# Minibinder design review: bacterial putative tRNA (cytidine(34)-2'-O)-methyltransferase

The target is a putative tRNA (cytidine(34)-2'-O)-methyltransferase from bacteria.

Target sequence: MHIVLVEPEIPPNTGNIARLCAATKTPLHLIKPLGFSLEDRYLKRAGLDYWKHVELKIWNSWQEYRENMPNRLVLSSARRGQALHEFKFEADDALVFGCETQGLPEYVLECSEHRVRIPIWGEVRSLNLANSAGIILYQGLHSAGLLP

Starting binder sequence: QPSLEDLLIYYEQSYEGFSWDLEYEFDVDPNSPKFKEYKKRMDEVYKYIKENADKITKQELFDIMEDIFDDALQ

This is the structural model for those sequences.
């Protein structure tokens, strides 16, 4: 099971997801264009302790990622898809997240019918990307029998 | 040019991330004068976005917020 961030925009979110990935030994894939530099002073400063423990891969495009990674794509969506607790995850699932302001682009949406949403019934429109990644990853690990 | 809605999403999630790290990664006391000034300056950024959404990019917004964060670490 691995995480894919498609065109991530906000350095603190990617940093926190990298921390999550380091903590769970989950491979992290970033799909360009990134909305920030990996040499950004915040990322360098905040991430020194855990970035070295992340299995990180950076792809020049979605097509390059797909040509090399045959995994089943499970797309995260704020509004569409099966409720998270009802979705049956598989051990080799790629958990795919869109950019913070626009979500997943159409060229990604066209690649899979497997879509999950985190049910939200409070007075907010969406969750922070890093929170969404943590929630979906742990449910995915649990559902696939991968939690230690 | 990002919309006002896009800029507010960008601001909110960036602010959450910076604030978490300021308190928990860098151990700045949330009741300290430095943390209070940080919050005040972030509130000013919010007001600026609402009044000037057509004049600011996501990168410019992040750079401003990163400078505010850095000043709170000094």
């Amino acid at each position: 099971m691995h995480i894919v961030l498609v065109e991530p925009e906000i350095p603190p979110n990617t940093g926190n997801i990298a921390r999550l990935c380091a903590a769970t030994k989950t491979p992290l894939h970033l799909i360009k264009p990134l909305g920030f530099s990996l040499e950004d002073r915040y990322l360098k400063r905040a991430g020194l302790d855990y970035w070295k423990h992340v299995e990180l891969k950076i792809w020049n495009s979605w097509q390059e990622y797909r040509e090399n990674m045959p995994n089943r794509l499970v797309l995260s969506s704020a509004r569409r898809g099966q409720a998270l607790h009802e979705f049956k995850f598989e051990a080799d699932d790629a958990l795919v997240f869109g950019c913070e302001t626009q979500g997943l682009p159409e060229y990604v949406l066209e690649c899979s019918e497997h879509r999950v949403r985190i049910p939200i019934w409070g007075e907010v429109r969406s969750l922070n990307l890093a929170n969404s990644a943590g929630i979906i990853l742990y449910q995915g690990l649990h559902s696939a029998g991968l939690l230690p | 040019q990002p919309s006002l809605e896009d800029l507010l999403i960008y601001y909110e999630q960036s602010y959450e991330g910076f604030s978490w790290d300021l308190e928990y990664e860098f151990d700045v006391d949330p009741n300290s004068p430095k943390f209070k000034e940080y919050k005040k300056r972030m509130d000013e950024v919010y007001k600026y976005i609402k009044e000037n959404a057509d004049k600011i990019t996501k990168q410019e917004l992040f750079d401003i917020m990163e400078d505010i964060f850095d000043d709170a670490l000094q």

All structures and outcomes here are computed predictions, not measurements.

## p.Phe18Met and p.Glu66Phe

In the p.Phe18Met, p.Glu66Phe mutant, the binder's predicted hold on the target is stronger. On binder helix 3, Glu66 forms a salt bridge with target Arg41 but sits near the like-charged Asp40. Phe66 packs against target Arg41, Tyr42 and Arg45, plausibly replacing repulsion with nonpolar contact. On helix 1, Met18 keeps target Tyr42 but loses Pro12. Neither substitution is tested alone, and both enter the baseline, the best design so far.

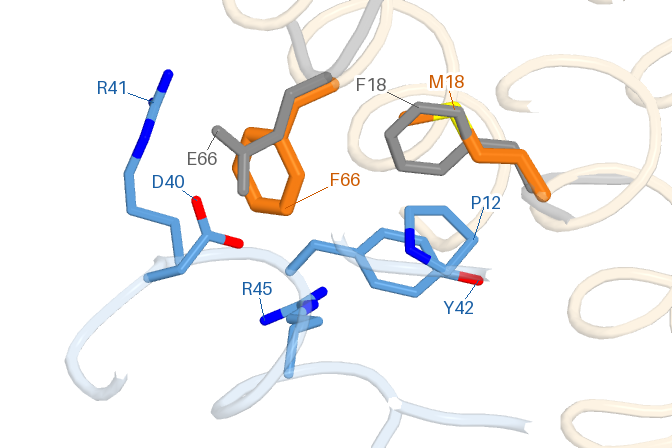
Binder p.Glu66Phe and p.Phe18Met (old side chains gray, new orange) beside target Pro12, Asp40, Arg41, Tyr42 and Arg45 (blue). Only one of the repeated predictions is pictured each time, with dashes for its possible hydrogen bonds; the text goes by what most predictions agree on, which may be fewer bonds.

## p.Tyr10Phe, p.Asp21Thr and p.Tyr24Asp

According to the prediction, the p.Tyr10Phe, p.Asp21Thr, p.Tyr24Asp mutant binds better than the baseline. Along binder helix 1, Phe10 still rests against target Glu9 and Ile10, and Thr21 retains the hydrogen bond to target Tyr42. Target Arg19 now pairs with binder Asp24 instead of Asp21 and Glu25, perhaps a less crowded arrangement of acids. All three substitutions carry forward.

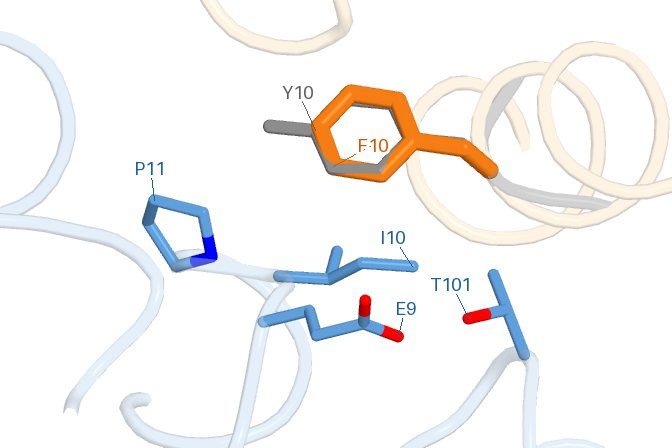
Binder p.Tyr10Phe beside target Glu9, Ile10, Pro11 and Thr101.

## p.Gln13Asn, p.Glu16Asp and p.Asp70Glu

The p.Gln13Asn, p.Glu16Asp, p.Asp70Glu mutant is predicted to bind far worse. Binder Gln13, on helix 1, hydrogen-bonds to target Asn13 and the Leu129 backbone. Asparagine bonds to target Asn13 and Asn128 but misses that backbone. Binder Asp16 loses the bond to target Asn128, so shorter reach may matter at both positions. Binder Glu70 also gives up the salt bridge to target Arg45. The baseline stands.

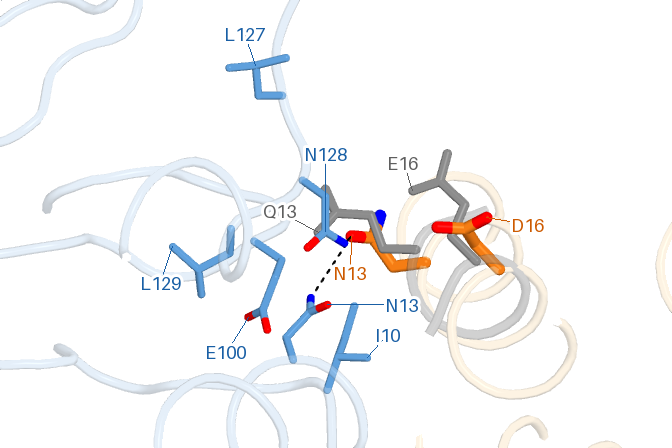
Binder p.Gln13Asn and p.Glu16Asp beside target Asn13, Asn128 and Leu129.

## p.Glu16Asn, p.Asp63Glu and p.Phe66Trp

The binder with p.Glu16Asn, p.Asp63Glu and p.Phe66Trp is a far weaker predicted hit than the baseline. Binder Asn16 loses the hydrogen bond to target Asn128. Target Arg41 loses both its salt bridge to binder position 63 and its packing with position 66, suggesting that these larger side chains fit poorly. None is kept.

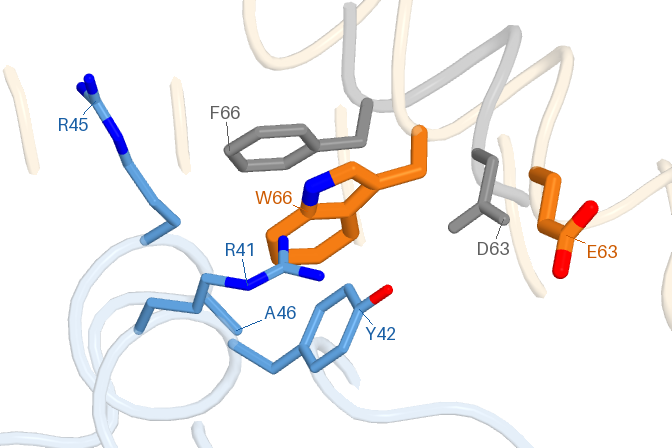
Binder p.Phe66Trp and p.Asp63Glu beside target Arg41, Tyr42 and Arg45.

## p.Asp6Pro, p.Gln13His and p.Glu25Ile

With p.Asp6Pro, p.Gln13His and p.Glu25Ile under evaluation, the modelled binder is much looser than the baseline. Binder Pro6 loses the hydrogen bond to target Gln102 and may disturb helix 1. His13 leans on target Ile10 without either of glutamine's hydrogen bonds, while binder position 25 remains peripheral. The baseline is retained.

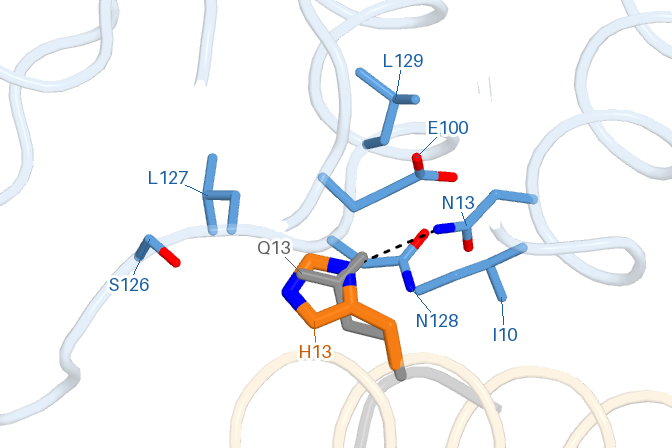
Binder p.Gln13His beside target Ile10, Asn13, Asn128 and Leu129.

## p.Met18Trp, p.Phe26Asp and p.Gln59Thr

In the p.Met18Trp, p.Phe26Asp, p.Gln59Thr mutant, the computed hold on the target is far weaker. Binder Trp18 leaves target Tyr42 for Pro11, Pro12, Arg45 and Ala46. Its bulk may displace neighbours, since binder Thr21 loses its bond to Tyr42 and binder Phe62 loses Pro12. Asp26 gives up packing against target Ala46, and Thr59 makes no lasting contact. All three are dropped.

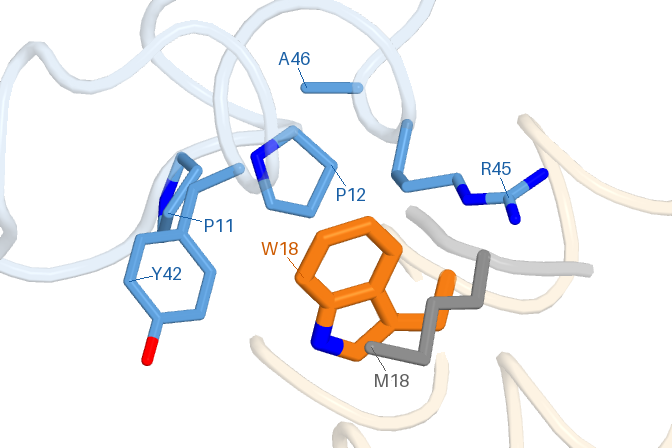
Binder p.Met18Trp beside target Pro11, Pro12, Tyr42, Arg45 and Ala46.

## p.Gln13Asn, p.Asp24Tyr and p.Asp63Gln

According to the prediction, the p.Gln13Asn, p.Asp24Tyr, p.Asp63Gln mutant binds worse than the baseline. Binder Asn13 again misses the target Leu129 backbone. Tyr24 loses the salt bridge to target Arg19, although binder Glu25 takes it over. Neutral Gln63 holds target Arg41 by a hydrogen bond, probably a poorer link than aspartate's salt bridge. The baseline stays.

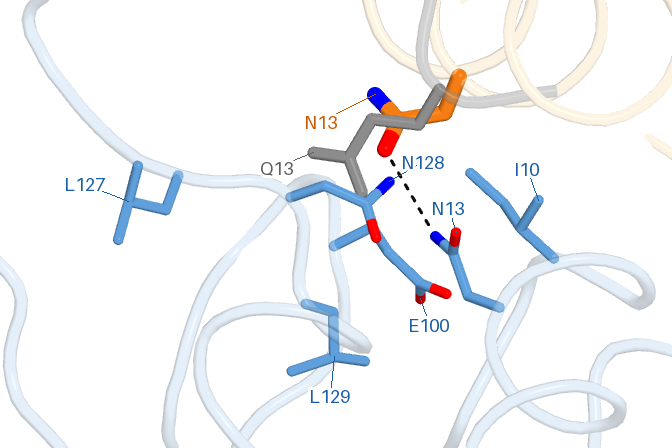
Binder p.Gln13Asn beside target Ile10, Asn13 and Leu129.

## p.Ser14Met, p.Trp20His and p.Asp70Trp

The p.Ser14Met, p.Trp20His, p.Asp70Trp mutant is expected to bind far worse. In the baseline, Ser14 grazes target Ile10 and Pro12, Trp20 lies against target Asn128, and Asp70 pairs with target Arg45. The mutant cannot be placed reliably on the target, so no new contacts explain the loss. It is set aside.

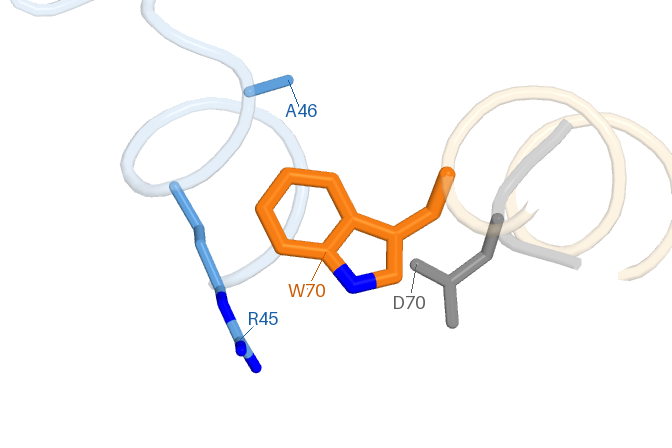
Binder p.Asp70Trp beside target Arg45 and Ala46.

## p.Asp6Ser, p.Phe10Tyr and p.Phe69Thr

The binder with p.Asp6Ser, p.Phe10Tyr and p.Phe69Thr is a much weaker predicted hit than the baseline. Binder Tyr10 preserves the packing against target Glu9 and Ile10. The smaller replacements look more costly: Ser6 loses the bond to target Gln102, and Thr69 loses phenylalanine's contact with target Tyr42. Nothing carries forward.

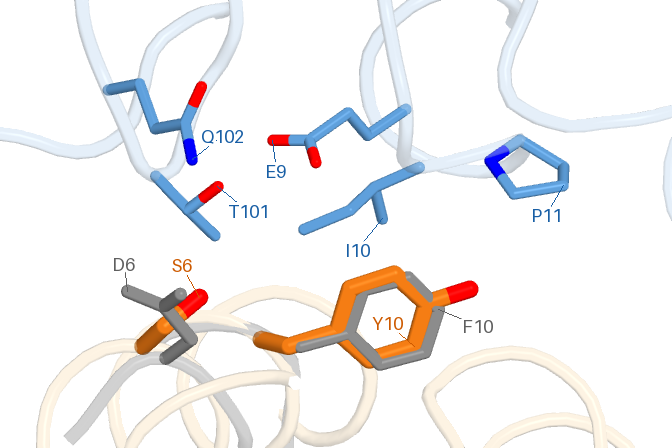
Binder p.Phe10Tyr and p.Asp6Ser beside target Glu9, Ile10, Thr101 and Gln102.

## p.Phe10Tyr, p.Glu25Ile and p.Phe66Tyr

Here p.Phe10Tyr, p.Glu25Ile and p.Phe66Tyr are evaluated, and the modelled binder is about as tight as the baseline. Both new tyrosines keep similar ring contacts, with Tyr66 now hydrogen-bonding to target Arg45. Binder Ile25 stays peripheral, and Asp24 loses target Arg19. This tolerance suggests that Tyr10 and Ile25 are not the main causes of the earlier losses. The baseline is unchanged.

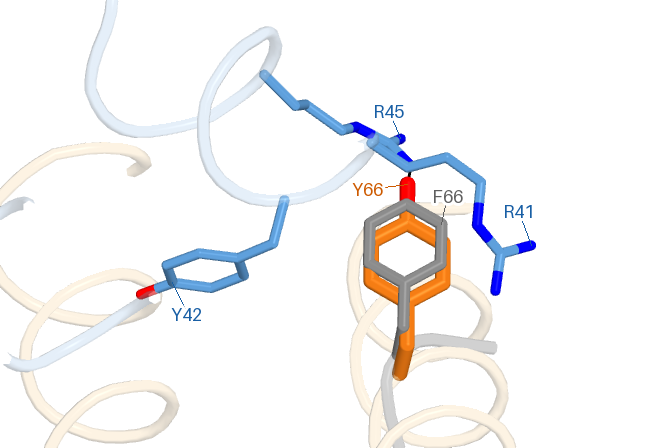
Binder p.Phe66Tyr beside target Arg41, Tyr42 and Arg45.

## p.Phe10Leu, p.Asp24Asn and p.Phe62Leu

In the p.Phe10Leu, p.Asp24Asn, p.Phe62Leu mutant, the predicted hold is far weaker. Binder Phe62 spans target Pro11, Pro12 and Tyr42, whereas leucine reaches only Pro11, suggesting that this patch prefers a broad ring. Leu10 keeps its target partners, and binder Glu25 replaces position 24 at target Arg19. Binder Gln13 and Glu16 also lose bonds to target Leu129 and Asn128, respectively. The baseline stands.

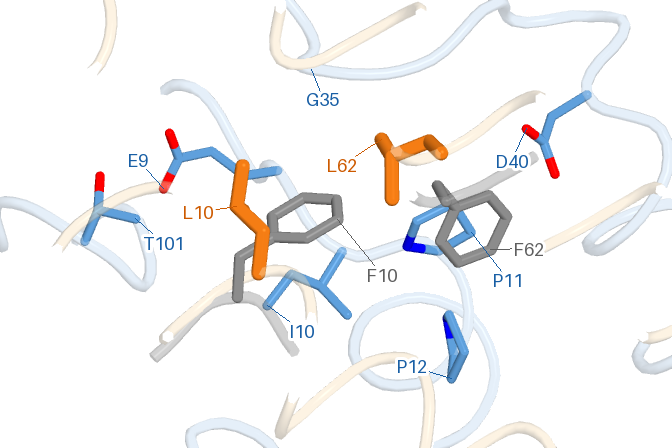
Binder p.Phe62Leu and p.Phe10Leu beside target Glu9, Ile10, Pro11 and Pro12.

## p.Gln13Tyr, p.Gly17Val and p.Asp67Lys

According to the prediction, the p.Gln13Tyr, p.Gly17Val, p.Asp67Lys mutant binds far worse than the baseline. No trustworthy complex emerges, so any explanation is tentative. Tyrosine may disrupt binder Gln13's hydrogen bonds, Val17 may crowd target Pro12 and Tyr42, and Lys67 reverses a charge that pairs with target Arg41. None is adopted.

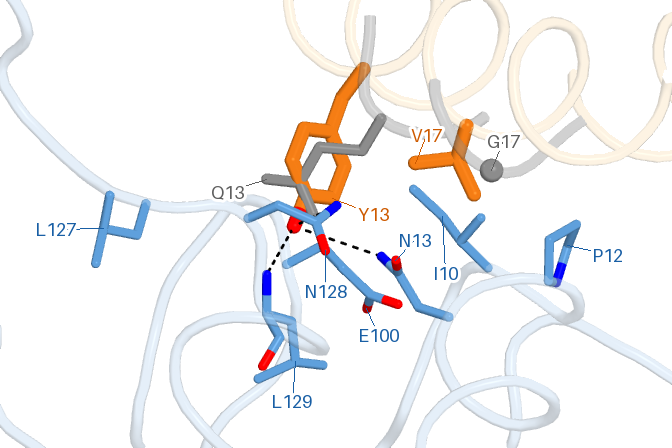
Binder p.Gln13Tyr and p.Gly17Val beside target Pro12, Asn13 and Asn128.

## p.Ser14Thr, p.Tyr38Phe and p.Asp70Glu

The p.Ser14Thr, p.Tyr38Phe, p.Asp70Glu mutant is predicted to bind about as well as the baseline. Like serine, Thr14 only brushes target Ile10 and Pro12, and position 38 on binder helix 2 has no persistent target contact. Glu70 keeps the salt bridge to target Arg45 here, so the earlier loss involving it more likely reflects binder positions 13 and 16. The baseline stays.

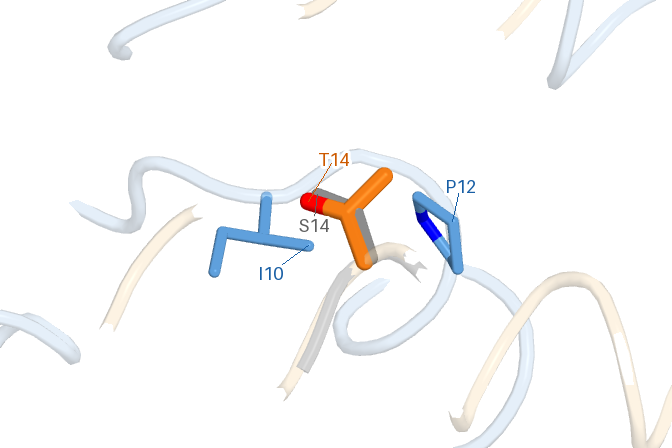
Binder p.Ser14Thr beside target Ile10 and Pro12.

## p.Gln13His, p.Trp20Ser and p.Lys58Arg

The binder with p.Gln13His, p.Trp20Ser and p.Lys58Arg is a far weaker computed hit than the baseline. Binder His13 again lacks glutamine's hydrogen bonds, perhaps because its rigid ring cannot match their geometry. Ser20 loses the packing against target Asn128, while Arg58 keeps the salt bridge to target Glu9 but not the bond to Thr101. All three are dropped.

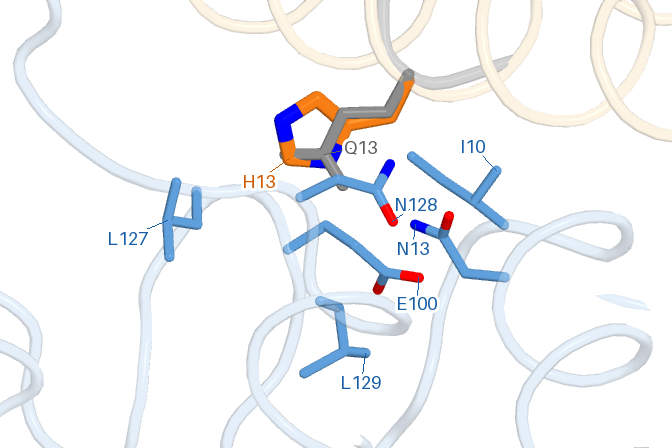
Binder p.Gln13His beside target Ile10, Asn13, Glu100 and Leu129.

## p.Asp6Glu, p.Trp20Asp and p.Tyr38Phe

With p.Asp6Glu, p.Trp20Asp and p.Tyr38Phe under evaluation, the modelled binder is tighter than the baseline. Binder Glu6 keeps aspartate's contacts and adds packing against target Gln102, plausibly through its extra methylene. Asp20 leaves target Asn128, which gains a hydrogen bond with binder Gln13. Target Arg19 switches from binder Asp24 to Glu25, and Phe38 has no stable target partner. The three substitutions share the credit and form the new baseline.

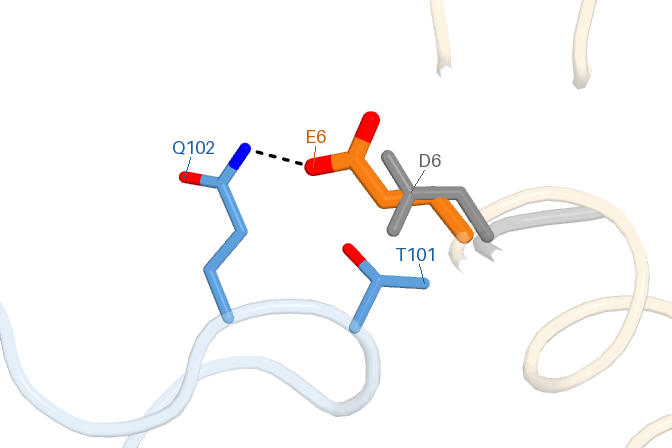
Binder p.Asp6Glu beside target Thr101 and Gln102.

## p.Glu6Asp, p.Glu16Asp and p.Phe66Glu

In the p.Glu6Asp, p.Glu16Asp, p.Phe66Glu mutant, the predicted hold is far weaker. Binder Asp6 gives up the added packing against target Gln102, and Asp16 loses an already faint contact with target Asn128. Glu66 regains its salt bridge to target Arg41 while binder Asp63 loses its own. Glu66 also leaves target Arg45 and returns a negative charge beside Asp40, a likely penalty. The baseline is retained.

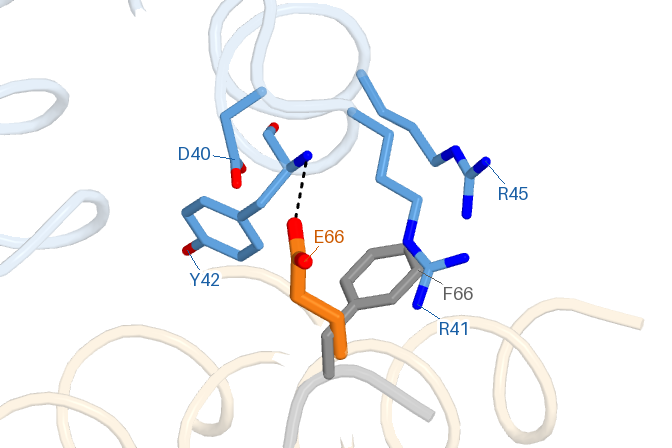
Binder p.Phe66Glu beside target Asp40, Arg41, Tyr42 and Arg45.

## The final design and the target's preferences

The best design carries p.Asp6Glu, p.Tyr10Phe, p.Phe18Met, p.Trp20Asp, p.Asp21Thr, p.Tyr24Asp, p.Tyr38Phe and p.Glu66Phe. It is predicted to bind far better than the start, with a confidently modelled interface.

Final binder sequence: QPSLEELLIFYEQSYEGMSDTLEDEFDVDPNSPKFKEFKKRMDEVYKYIKENADKITKQELFDIMFDIFDDALQ

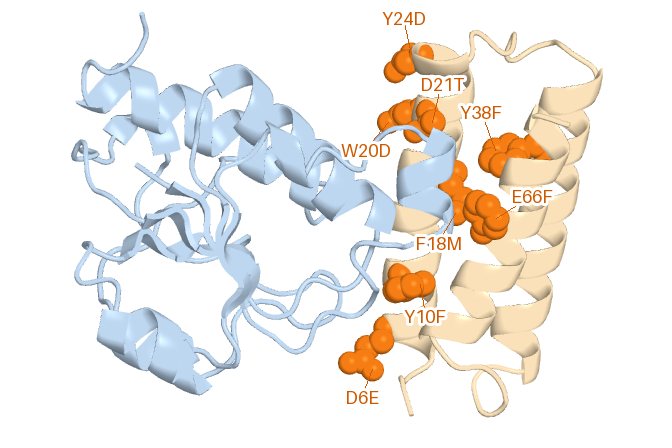
The final complex, with the target pale blue, the binder pale orange and side chains that differ from the start as orange spheres.

Because substitutions come in groups, preferences at single positions are inferences. On binder helix 1, the predictions favor Gln13 for hydrogen bonds to target Asn13, Asn128 and the Leu129 backbone; every mutant replacing it fares worse. They also favor glutamate at 6 against target Thr101 and Gln102, an aromatic ring at 10 against target Glu9 and Ile10, and Gly17, Met18 and Thr21 around target Tyr42. An acid at 24 or 25 can pair with target Arg19, although that bridge appears dispensable.

On binder helix 3, the predictions favor phenylalanines at 62, 66 and 69 around target Tyr42, with tyrosine tolerated at 66. Complementary charges border this cluster: binder Lys58 meets target Glu9, Asp63 and Asp67 meet target Arg41, and either acid at 70 meets target Arg45. On the binder, the predictions argue against shortening position 16, placing tryptophan at 18 or 66, removing the rings at 62 or 69, and setting an acid at 66 beside target Asp40.